The target is a bacterial PepSY domain-containing protein.

Target sequence: MKHAVAVLAALLLHPSISCADDAWRITTRGYGPIRAGMTPAEAARLMGTRLKTFEDRPMDAFCDDLSPEKGFEGVSLMVQNGRITRVVLSKPTARTLSGIQVGDSTARLKQVFGARLEIQPHKYDDDGFYYFVWEQGKRFGVKFEIGGNRVTEIYAGDESIRYVEGCS

Starting binder: MEEEILSVFKGIVSEEDLEELKKLFEEAEKEAGKENPEKVIEVFVDKIAEKYTGLSDEQKEKLYRKLMVTLGLYMDKLDDKYIV

Predicted structure:
């Protein structure tokens, strides 16, 4: 009984989940505690909200995109065969560990990452680019989608970050 | 990993409670395997809930989320491949 009170006091003294505002960073493996390889149920548990498809249609078993029903503006998750493969940020709601966010310039990316950048022309936008930063072996990484010399989206996860069309 | 996870409780619980939590964490590592850190956290939280029977399901979930956020930070900083 006394030990339960002490552990409960620890939980009550810390603002619940407030470290998500400071602690959830974009990495090569995902976004905060959300990581490639998790199930949607595990991610929903960590985010504290239901994950839904566009217009709440039934989820495709092979590939789909899920969004949190509440909070996490601009965050979506790609799910393939029941596992999250990447997290996508379309708004400056989070930063990488080095501080990069949506809206940052390509000059900033080159300054921060230098030779680590793998730059590819955008498939459909003649003035657009994809900037990749990979782990060794290229199993996990980050893709920065570039338009107008600015980061428009950030993708983090496994090899699926290479996909241009999403699940299409 | 043990030191980082237990730091959540350091300065908040007594040293005696911290030693008990360390024991539960080491038991969780043995049961789940050190190679499965997400499972270690899940088992650790289950052992805490078994030991400290006054925790509600909601409090157990808050603890789990707190520890999983902490684990994510540890793993992100430990990744020797590089930082993005």
């Amino acid at each position: 009984m006394k030990h339960a009170v002490a552990v409960l006091a620890a939980l009550l003294l810390h603002p619940s989940i407030s470290c998500a505002d400071d602690a959830w960073r974009i990495t090569t493996r995902g976004y905060g505690p959300i990581r490639a390889g998790m199930t949607p149920a595990e991610a929903a548990r960590l985010m504290g909200t239901r994950l839904k498809t566009f217009e709440d249609r039934p989820m495709d078993a092979f590939c789909d995109d899920l969004s949190p029903e509440k909070g996490f503006e601009g965050v979506s998750l790609m799910v393939q065969n029941g596992r999250i493969t990447r997290v996508v940020l379309s708004k400056p709601t989070a930063r990488t560990l080095s501080g990069i966010q949506v809206g940052d310039s390509t000059a900033r990316l080159k300054q921060v990452f230098g030779a680590r950048l793998e730059i590819q022309p955008h498939k459909y936008d003649d003035d657009g680019f994809y900037y990749f930063v990979w782990e060794q072996g290229k199993r996990f990484g980050v893709k920065f989608e570039i338009g107008g010399n600015r980061v428009t989206e950030i993708y983090a996860g496994d090899e699926s970050i290479r996909y241009v069309e999403g699940c299409s | 990993m043990e030191e980082e996870i237990l730091s959540v409780f350091k300065g908040i619980v007594s040293e005696e409670d911290l030693e008990e939590l360390k024991k539960l964490f080491e038991e969780a590592e043995k049961e789940a395997g050190k190679e499965n850190p997400e499972k270690v956290i899940e088992v650790f939280v289950d052992k805490i809930a078994e030991k400290y029977t006054g925790l509600s399901d909601e409090q157990k979930e808050k603890l789990y989320r707190k520890l999983m956020v902490t684990l994510g930070l540890y793993m992100d900083k430990l990744d020797d491949k590089y930082i993005v």

Every structure and binding outcome here is predicted by computation, not measured.

## Variant 1: position 64

Can you predict the consequence of the binder substitution Tyr64→Phe for target engagement?

Prediction: Probably no change, so the starting design remains the reference. Both rings rest against target Arg45 and Leu46, suggesting that the tyrosine hydroxyl adds little.

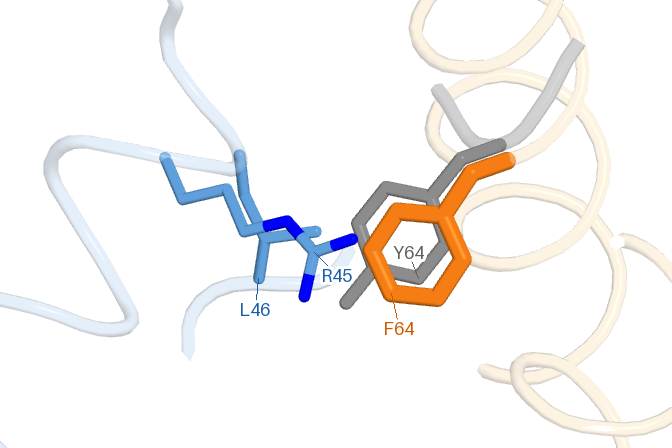
Tyr64→Phe, with the old side chain gray, the new one orange, and target Arg45 and Leu46 blue. Each close-up shows one of several predicted models, with close polar atoms joined by dashes; a bond that most other predictions lack is treated as absent in the text.

## Variant 2: position 73

Is Leu73→Ser a gain or a loss for binding, in your view?

Prediction: Seemingly neither. At this position in the binder's fourth helix, neither greasy leucine nor small, polar serine keeps a steady contact with the target.

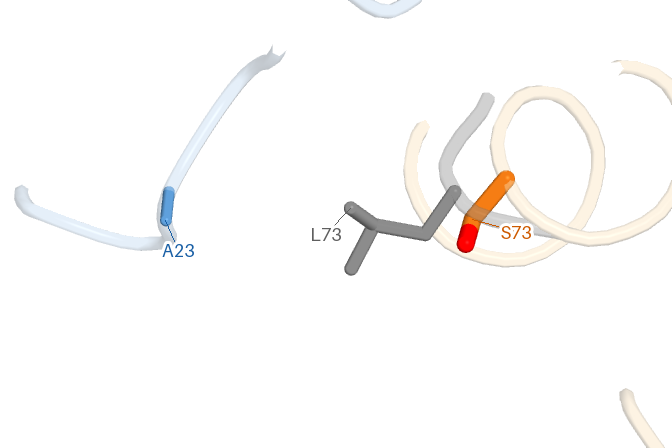
Leu73→Ser with target Ala23.

## Variant 3: positions 52, 65 and 76

If the binder carried Tyr52→Phe + Arg65→Leu + Asp76→Phe, would its predicted binding get stronger?

Prediction: No, it would weaken greatly, with no reliable bound arrangement. In the reference, Tyr52 touches target His3, Ala4 and Val7, and Arg65 hydrogen-bonds to the backbone of target Arg45. Asp76 hydrogen-bonds to target Thr27 and forms a salt bridge with Arg35. Removing the polar groups may explain the loss, but no single substitution can be blamed.

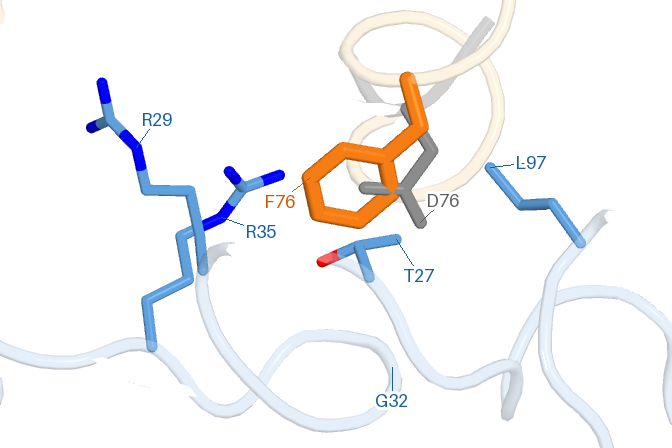
Asp76→Phe with target Thr27, Arg35 and Leu97.

## Variant 4: positions 59, 62 and 64

What does Gln59→Glu + Lys62→Asn + Tyr64→Ser do to target engagement?

Prediction: Probably much weaker engagement, and the binder's placement becomes uncertain. In the reference, Gln59 touches target Leu8, while Lys62 has no steady partner. Losing the ring that covers target Arg45 and Leu46 is a plausible cause, though it is not isolated here.

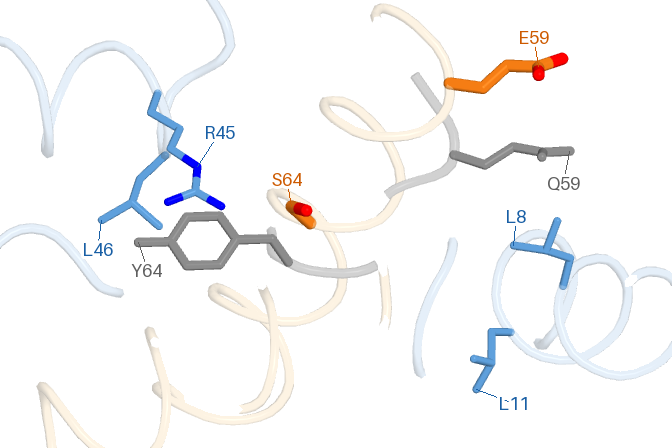
Tyr64→Ser and Gln59→Glu with target Leu8, Leu11, Arg45 and Leu46.

## Variant 5: position 12

Would you call Ile12→Val a gain or a loss for binding?

Prediction: Seemingly a wash. The shorter loop residue trades target Ala10 and His14 for Leu11, and binder Tyr52 leaves target His3. The new hydrophobic contact may offset those losses.

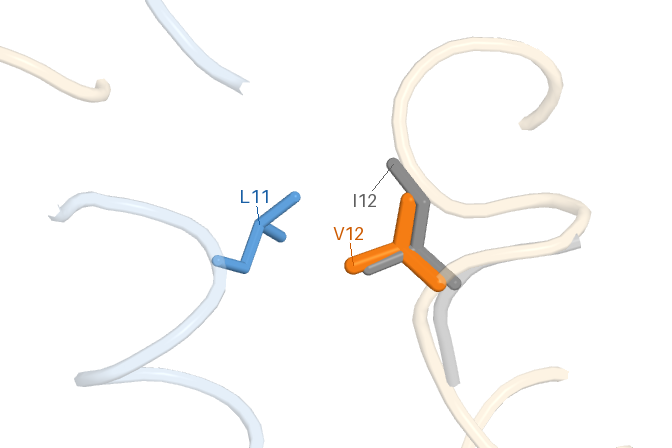
Ile12→Val with target Leu11, the old binder laid onto the new pose.

## Variant 6: position 12

With Ile12→Met, would predicted binding get stronger?

Prediction: No, it would stay about the same. Methionine keeps target Ala10 and exchanges His14 for Leu13, so this position seems to accept several hydrophobic shapes.

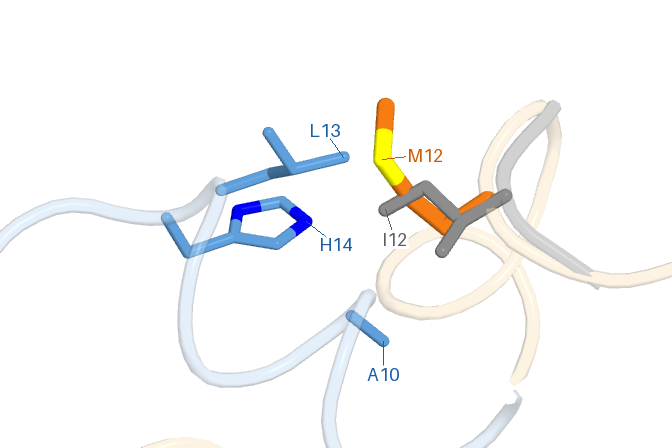
Ile12→Met with target Ala10, Leu13 and His14.

## Variant 7: position 59

How does Gln59→Arg affect target engagement?

Prediction: Probably no change. The contact moves from target Leu8 to Leu12. Both side chains have a carbon stem beneath a polar tip, which may let either lie against a leucine.

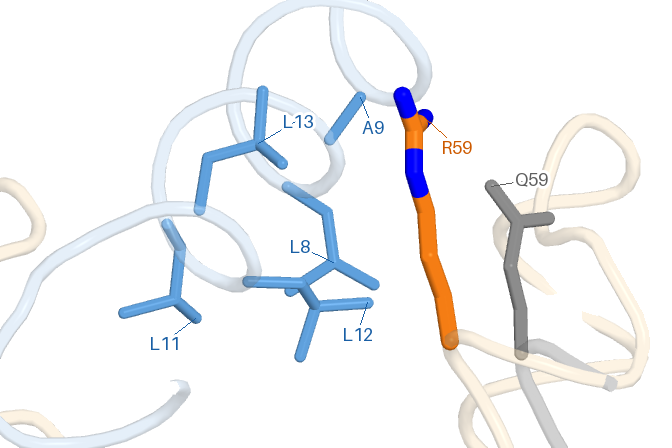
Gln59→Arg with target Leu8 and Leu12.

## Variant 8: positions 13, 66 and 82

Is Val13→Ile + Lys66→Arg + Tyr82→Met a gain or a loss for binding?

Prediction: Seemingly a loss, with no trustworthy model of the complex. In the reference, Val13 grazes target Ala6, Lys66 has no steady partner, and Tyr82 leans on target Glu135. Removing the ring is the least conservative change, but its share of the loss is unknown.

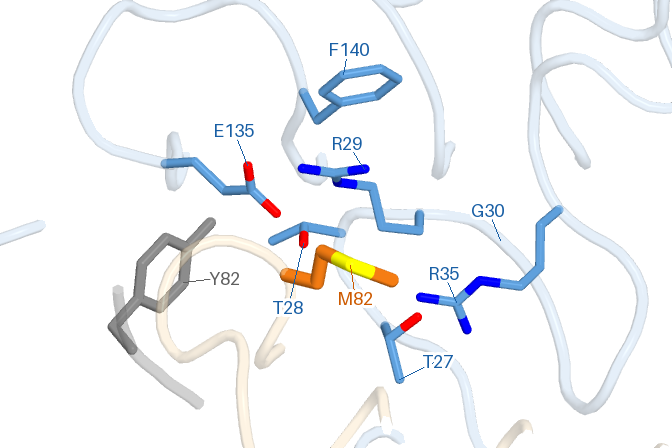
Tyr82→Met laid onto the earlier pose, with target Thr27, Arg29 and Glu135.

## Variant 9: position 76

If the binder carried Asp76→Tyr, would you expect stronger binding?

Prediction: No, it would stay about the same. Tyrosine gives up the hydrogen bond to target Thr27 and the salt bridge with Arg35, but lies against Thr27 and Leu97. Packing appears to compensate for the polar interactions.

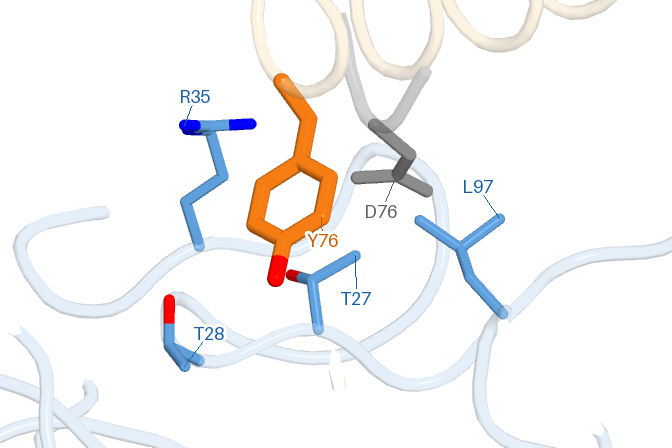
Asp76→Tyr with target Thr27, Arg35 and Leu97.

## Variant 10: positions 69, 73 and 83

Can you predict the consequence of Val69→Ala + Leu73→Ser + Ile83→Phe for engagement?

Prediction: Probably stronger engagement, and this variant becomes the reference. Ala69 only brushes target Trp24 and Pro33, where valine packed, and position 73 still lacks a steady partner. Phe83 keeps the contact with target Leu97 and the backbone hydrogen bond to Arg116, and adds Ser98.

The binder also shifts. Its Ile12, Tyr52 and Arg65 gain packing with target Leu11, Leu8 and Arg45, respectively, while its Ile12, Tyr52 and Gln59 leave target Ala10, His3 and Leu8. The larger ring or the new seating may help, but the credit belongs to the combination.

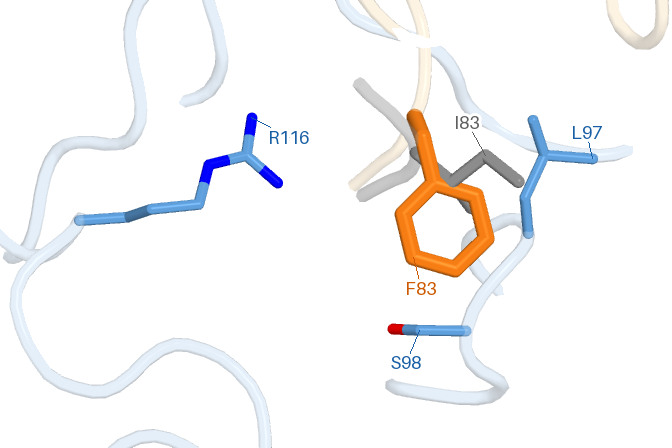
Ile83→Phe with target Leu97, Ser98 and Arg116.

## Variant 11: position 59

In your view, is Gln59→Phe a gain or a loss for binding?

Prediction: Seemingly a loss. Glutamine now touches target Leu12. Phenylalanine reaches both Leu8 and Leu12, but binder Tyr52 loses its own contact with Leu8, so the ring may be displacing a useful neighbor.

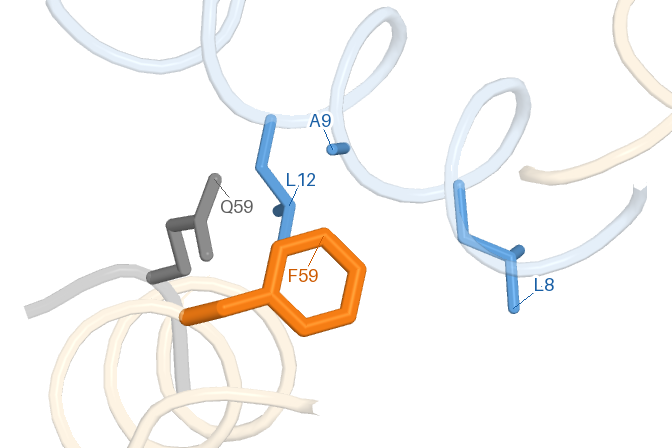
Gln59→Phe with target Leu8, Ala9 and Leu12.

## Variant 12: position 70

If the binder carried Thr70→Val, would its predicted binding get stronger?

Prediction: Yes, much stronger, and Val70 joins the reference. Threonine has no steady contact, whereas valine settles against target Ala20 and Asp22. Swapping a hydroxyl for a methyl preserves size and probably makes the side chain easier to bury.

Elsewhere, binder Val8 gains target Leu11, binder Ile12 trades target His14 for Ile17, and binder Tyr52 leaves target Leu8. Binder Lys66 moves its hydrogen bond from the backbone of target Ser16 to that of Pro15.

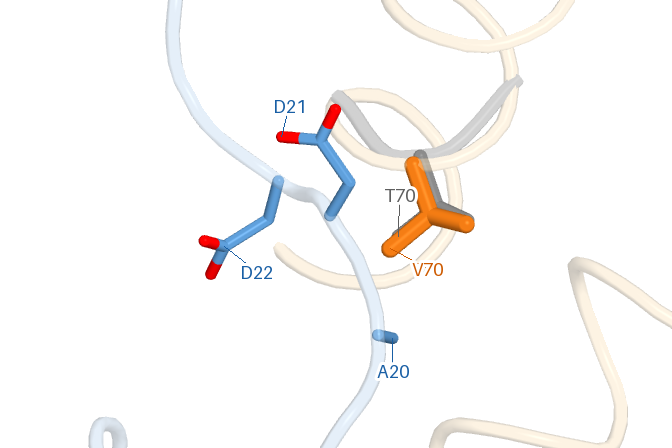
Thr70→Val with target Ala20, Asp21 and Asp22.

## Variant 13: position 64

What does Tyr64→His do to target engagement?

Prediction: Probably much weaker engagement, with no dependable placement of the binder. Since phenylalanine is tolerated in the starting design, histidine may be too small or polar to cover target Leu46 and the stem of Arg45.

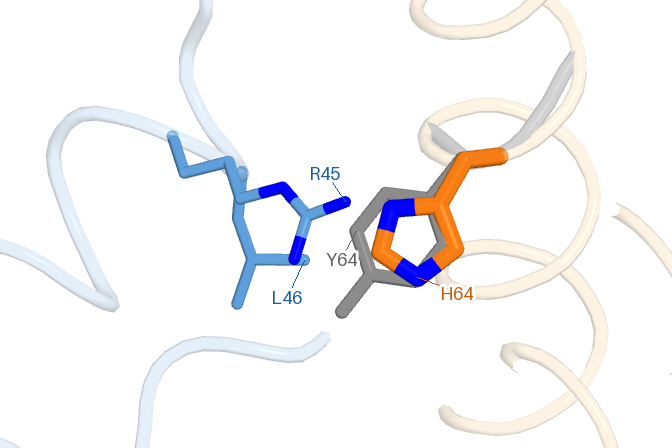
Tyr64→His laid onto the earlier pose, with target Arg45 and Leu46.

## Variant 14: position 12

On the current reference, is Ile12→Val a gain or a loss for binding?

Prediction: Seemingly neither. The residue moves from target Ile17 and Ser18 to Ala9, Ala10 and Leu13. Among other rearrangements, target Leu11 passes from binder Val8 and Phe9 to binder Leu63. This hydrophobic stretch seems to allow several comparable fits.

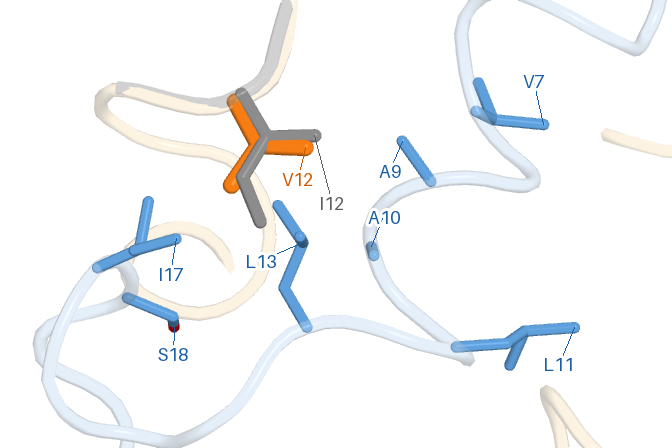
Ile12→Val with target Ala9, Ala10, Leu13, Ile17 and Ser18.

## Variant 15: position 70

With Val70→Leu, would you expect binding to get stronger?

Prediction: No, it would weaken sharply. Leucine loses target Ala20 and Asp22, and binder Val8, Ile12 and Leu55 lose target Leu11, Ile17 and Leu8, respectively. Hydrophobicity alone seems insufficient, and the site probably also needs valine's compact shape.

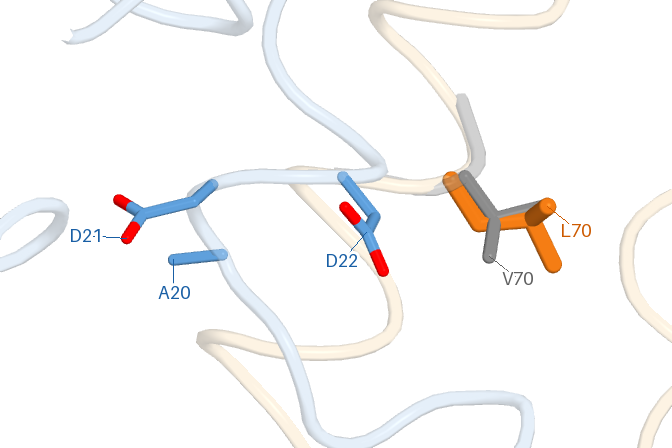
Val70→Leu with target Ala20, Asp21 and Asp22.

## Variant 16: position 59

How does Gln59→Ala affect target engagement?

Prediction: Probably much weaker engagement. Alanine scarcely reaches target Leu12, binder Val8 loses target Leu11, and binder Lys66 loses its hydrogen bond to target Pro15. Together with the arginine and phenylalanine results, this suggests a need for reach and flexibility.

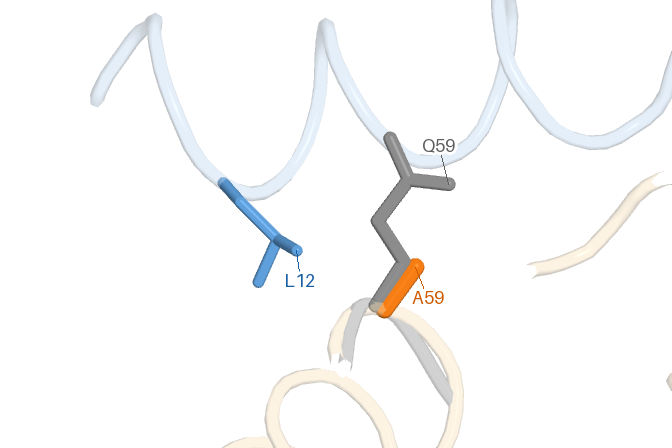
Gln59→Ala with target Leu12.

## Variant 17: position 72

Would you call Gly72→Ala a gain or a loss for binding?

Prediction: Seemingly a gain, and Ala72 joins the reference. Glycine only skims target Arg35, while alanine's methyl rests on Pro33. Alanine also favors helices, which may steady the fourth helix. The gain comes despite binder Phe9, Val13 and Leu55 losing target Leu11, Val7 and Leu8.

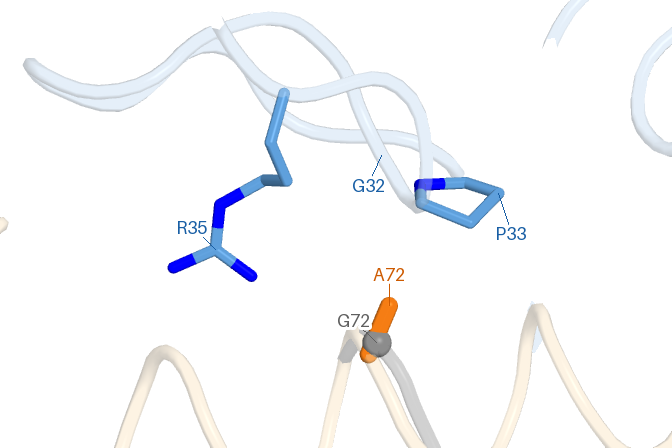
Gly72→Ala with target Gly32, Pro33 and Arg35.

## Variant 18: position 81

If the binder carried Lys81→Leu, would its predicted binding get stronger?

Prediction: No, it would weaken greatly. Lysine sits near the like charge of target Arg29 but lies against the oppositely charged Glu135, whereas leucine finds no steady partner. Binder Glu42 also loses its salt bridge with target Arg45, and binder Val8 and Ala69 leave target Ala20 and Asp22, although binder Gln59 gains target Leu12. These losses apparently outweigh any relief from repulsion.

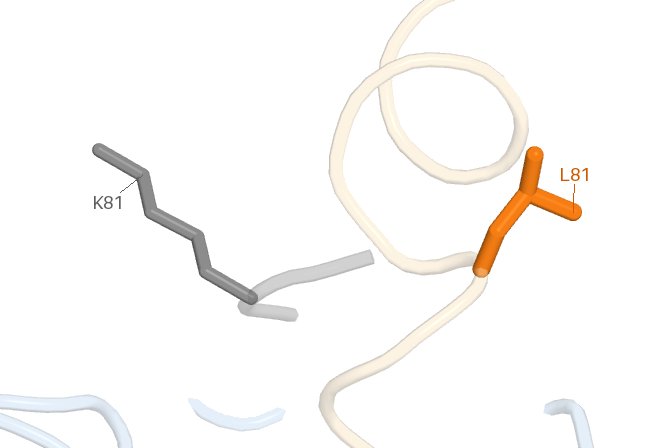
Lys81→Leu, the old binder laid onto the new pose, with no target residue close enough to draw.

## What the predictions favor

The best design is variant 17, which carries Val69→Ala + Thr70→Val + Gly72→Ala + Leu73→Ser + Ile83→Phe. Its interface is confidently modelled, and its predicted binding is far better than the starting design's.

Final binder: MEEEILSVFKGIVSEEDLEELKKLFEEAEKEAGKENPEKVIEVFVDKIAEKYTGLSDEQKEKLYRKLMAVLASYMDKLDDKYFV

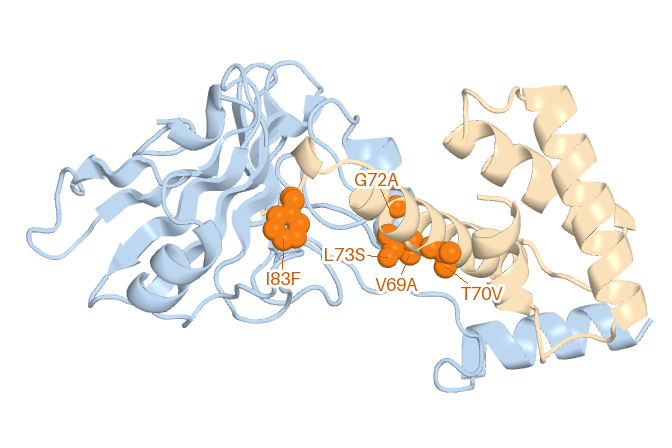
The final complex, with the target pale blue, the binder pale orange, and side chains that differ from the start as orange spheres.

The predictions favor an interface carried by the binder's fourth helix and tail. Along the helix, they favor tyrosine or phenylalanine at 64 against target Arg45 and Leu46, compact valine at 70 against Ala20 and Asp22, and alanine at 72 against Pro33. Salt bridges surround this packing: binder Glu42 and Glu61 pair with target Arg45, binder Lys66 and Lys77 with target Asp22 and Asp21, and binder Asp76 with target Arg35, though tyrosine serves equally at 76 in the starting design.

In the tail, lysine is favored at 81 beside target Glu135. Binder Tyr82 and Val84 make backbone hydrogen bonds, while Phe83 covers target Leu97 and Val84 nestles among target Phe113, Val133 and Val142. Phe83 is supported only together with Ala69 and Ser73, the latter hydrogen-bonding to target Asp21 in the final model.

Binder position 12 tolerates several hydrophobic residues, while 59 seems to prefer a long, flexible one such as glutamine or arginine. The predictions argue against alanine or phenylalanine at 59, smaller polar residues at 64, and leucine at 70 or 81.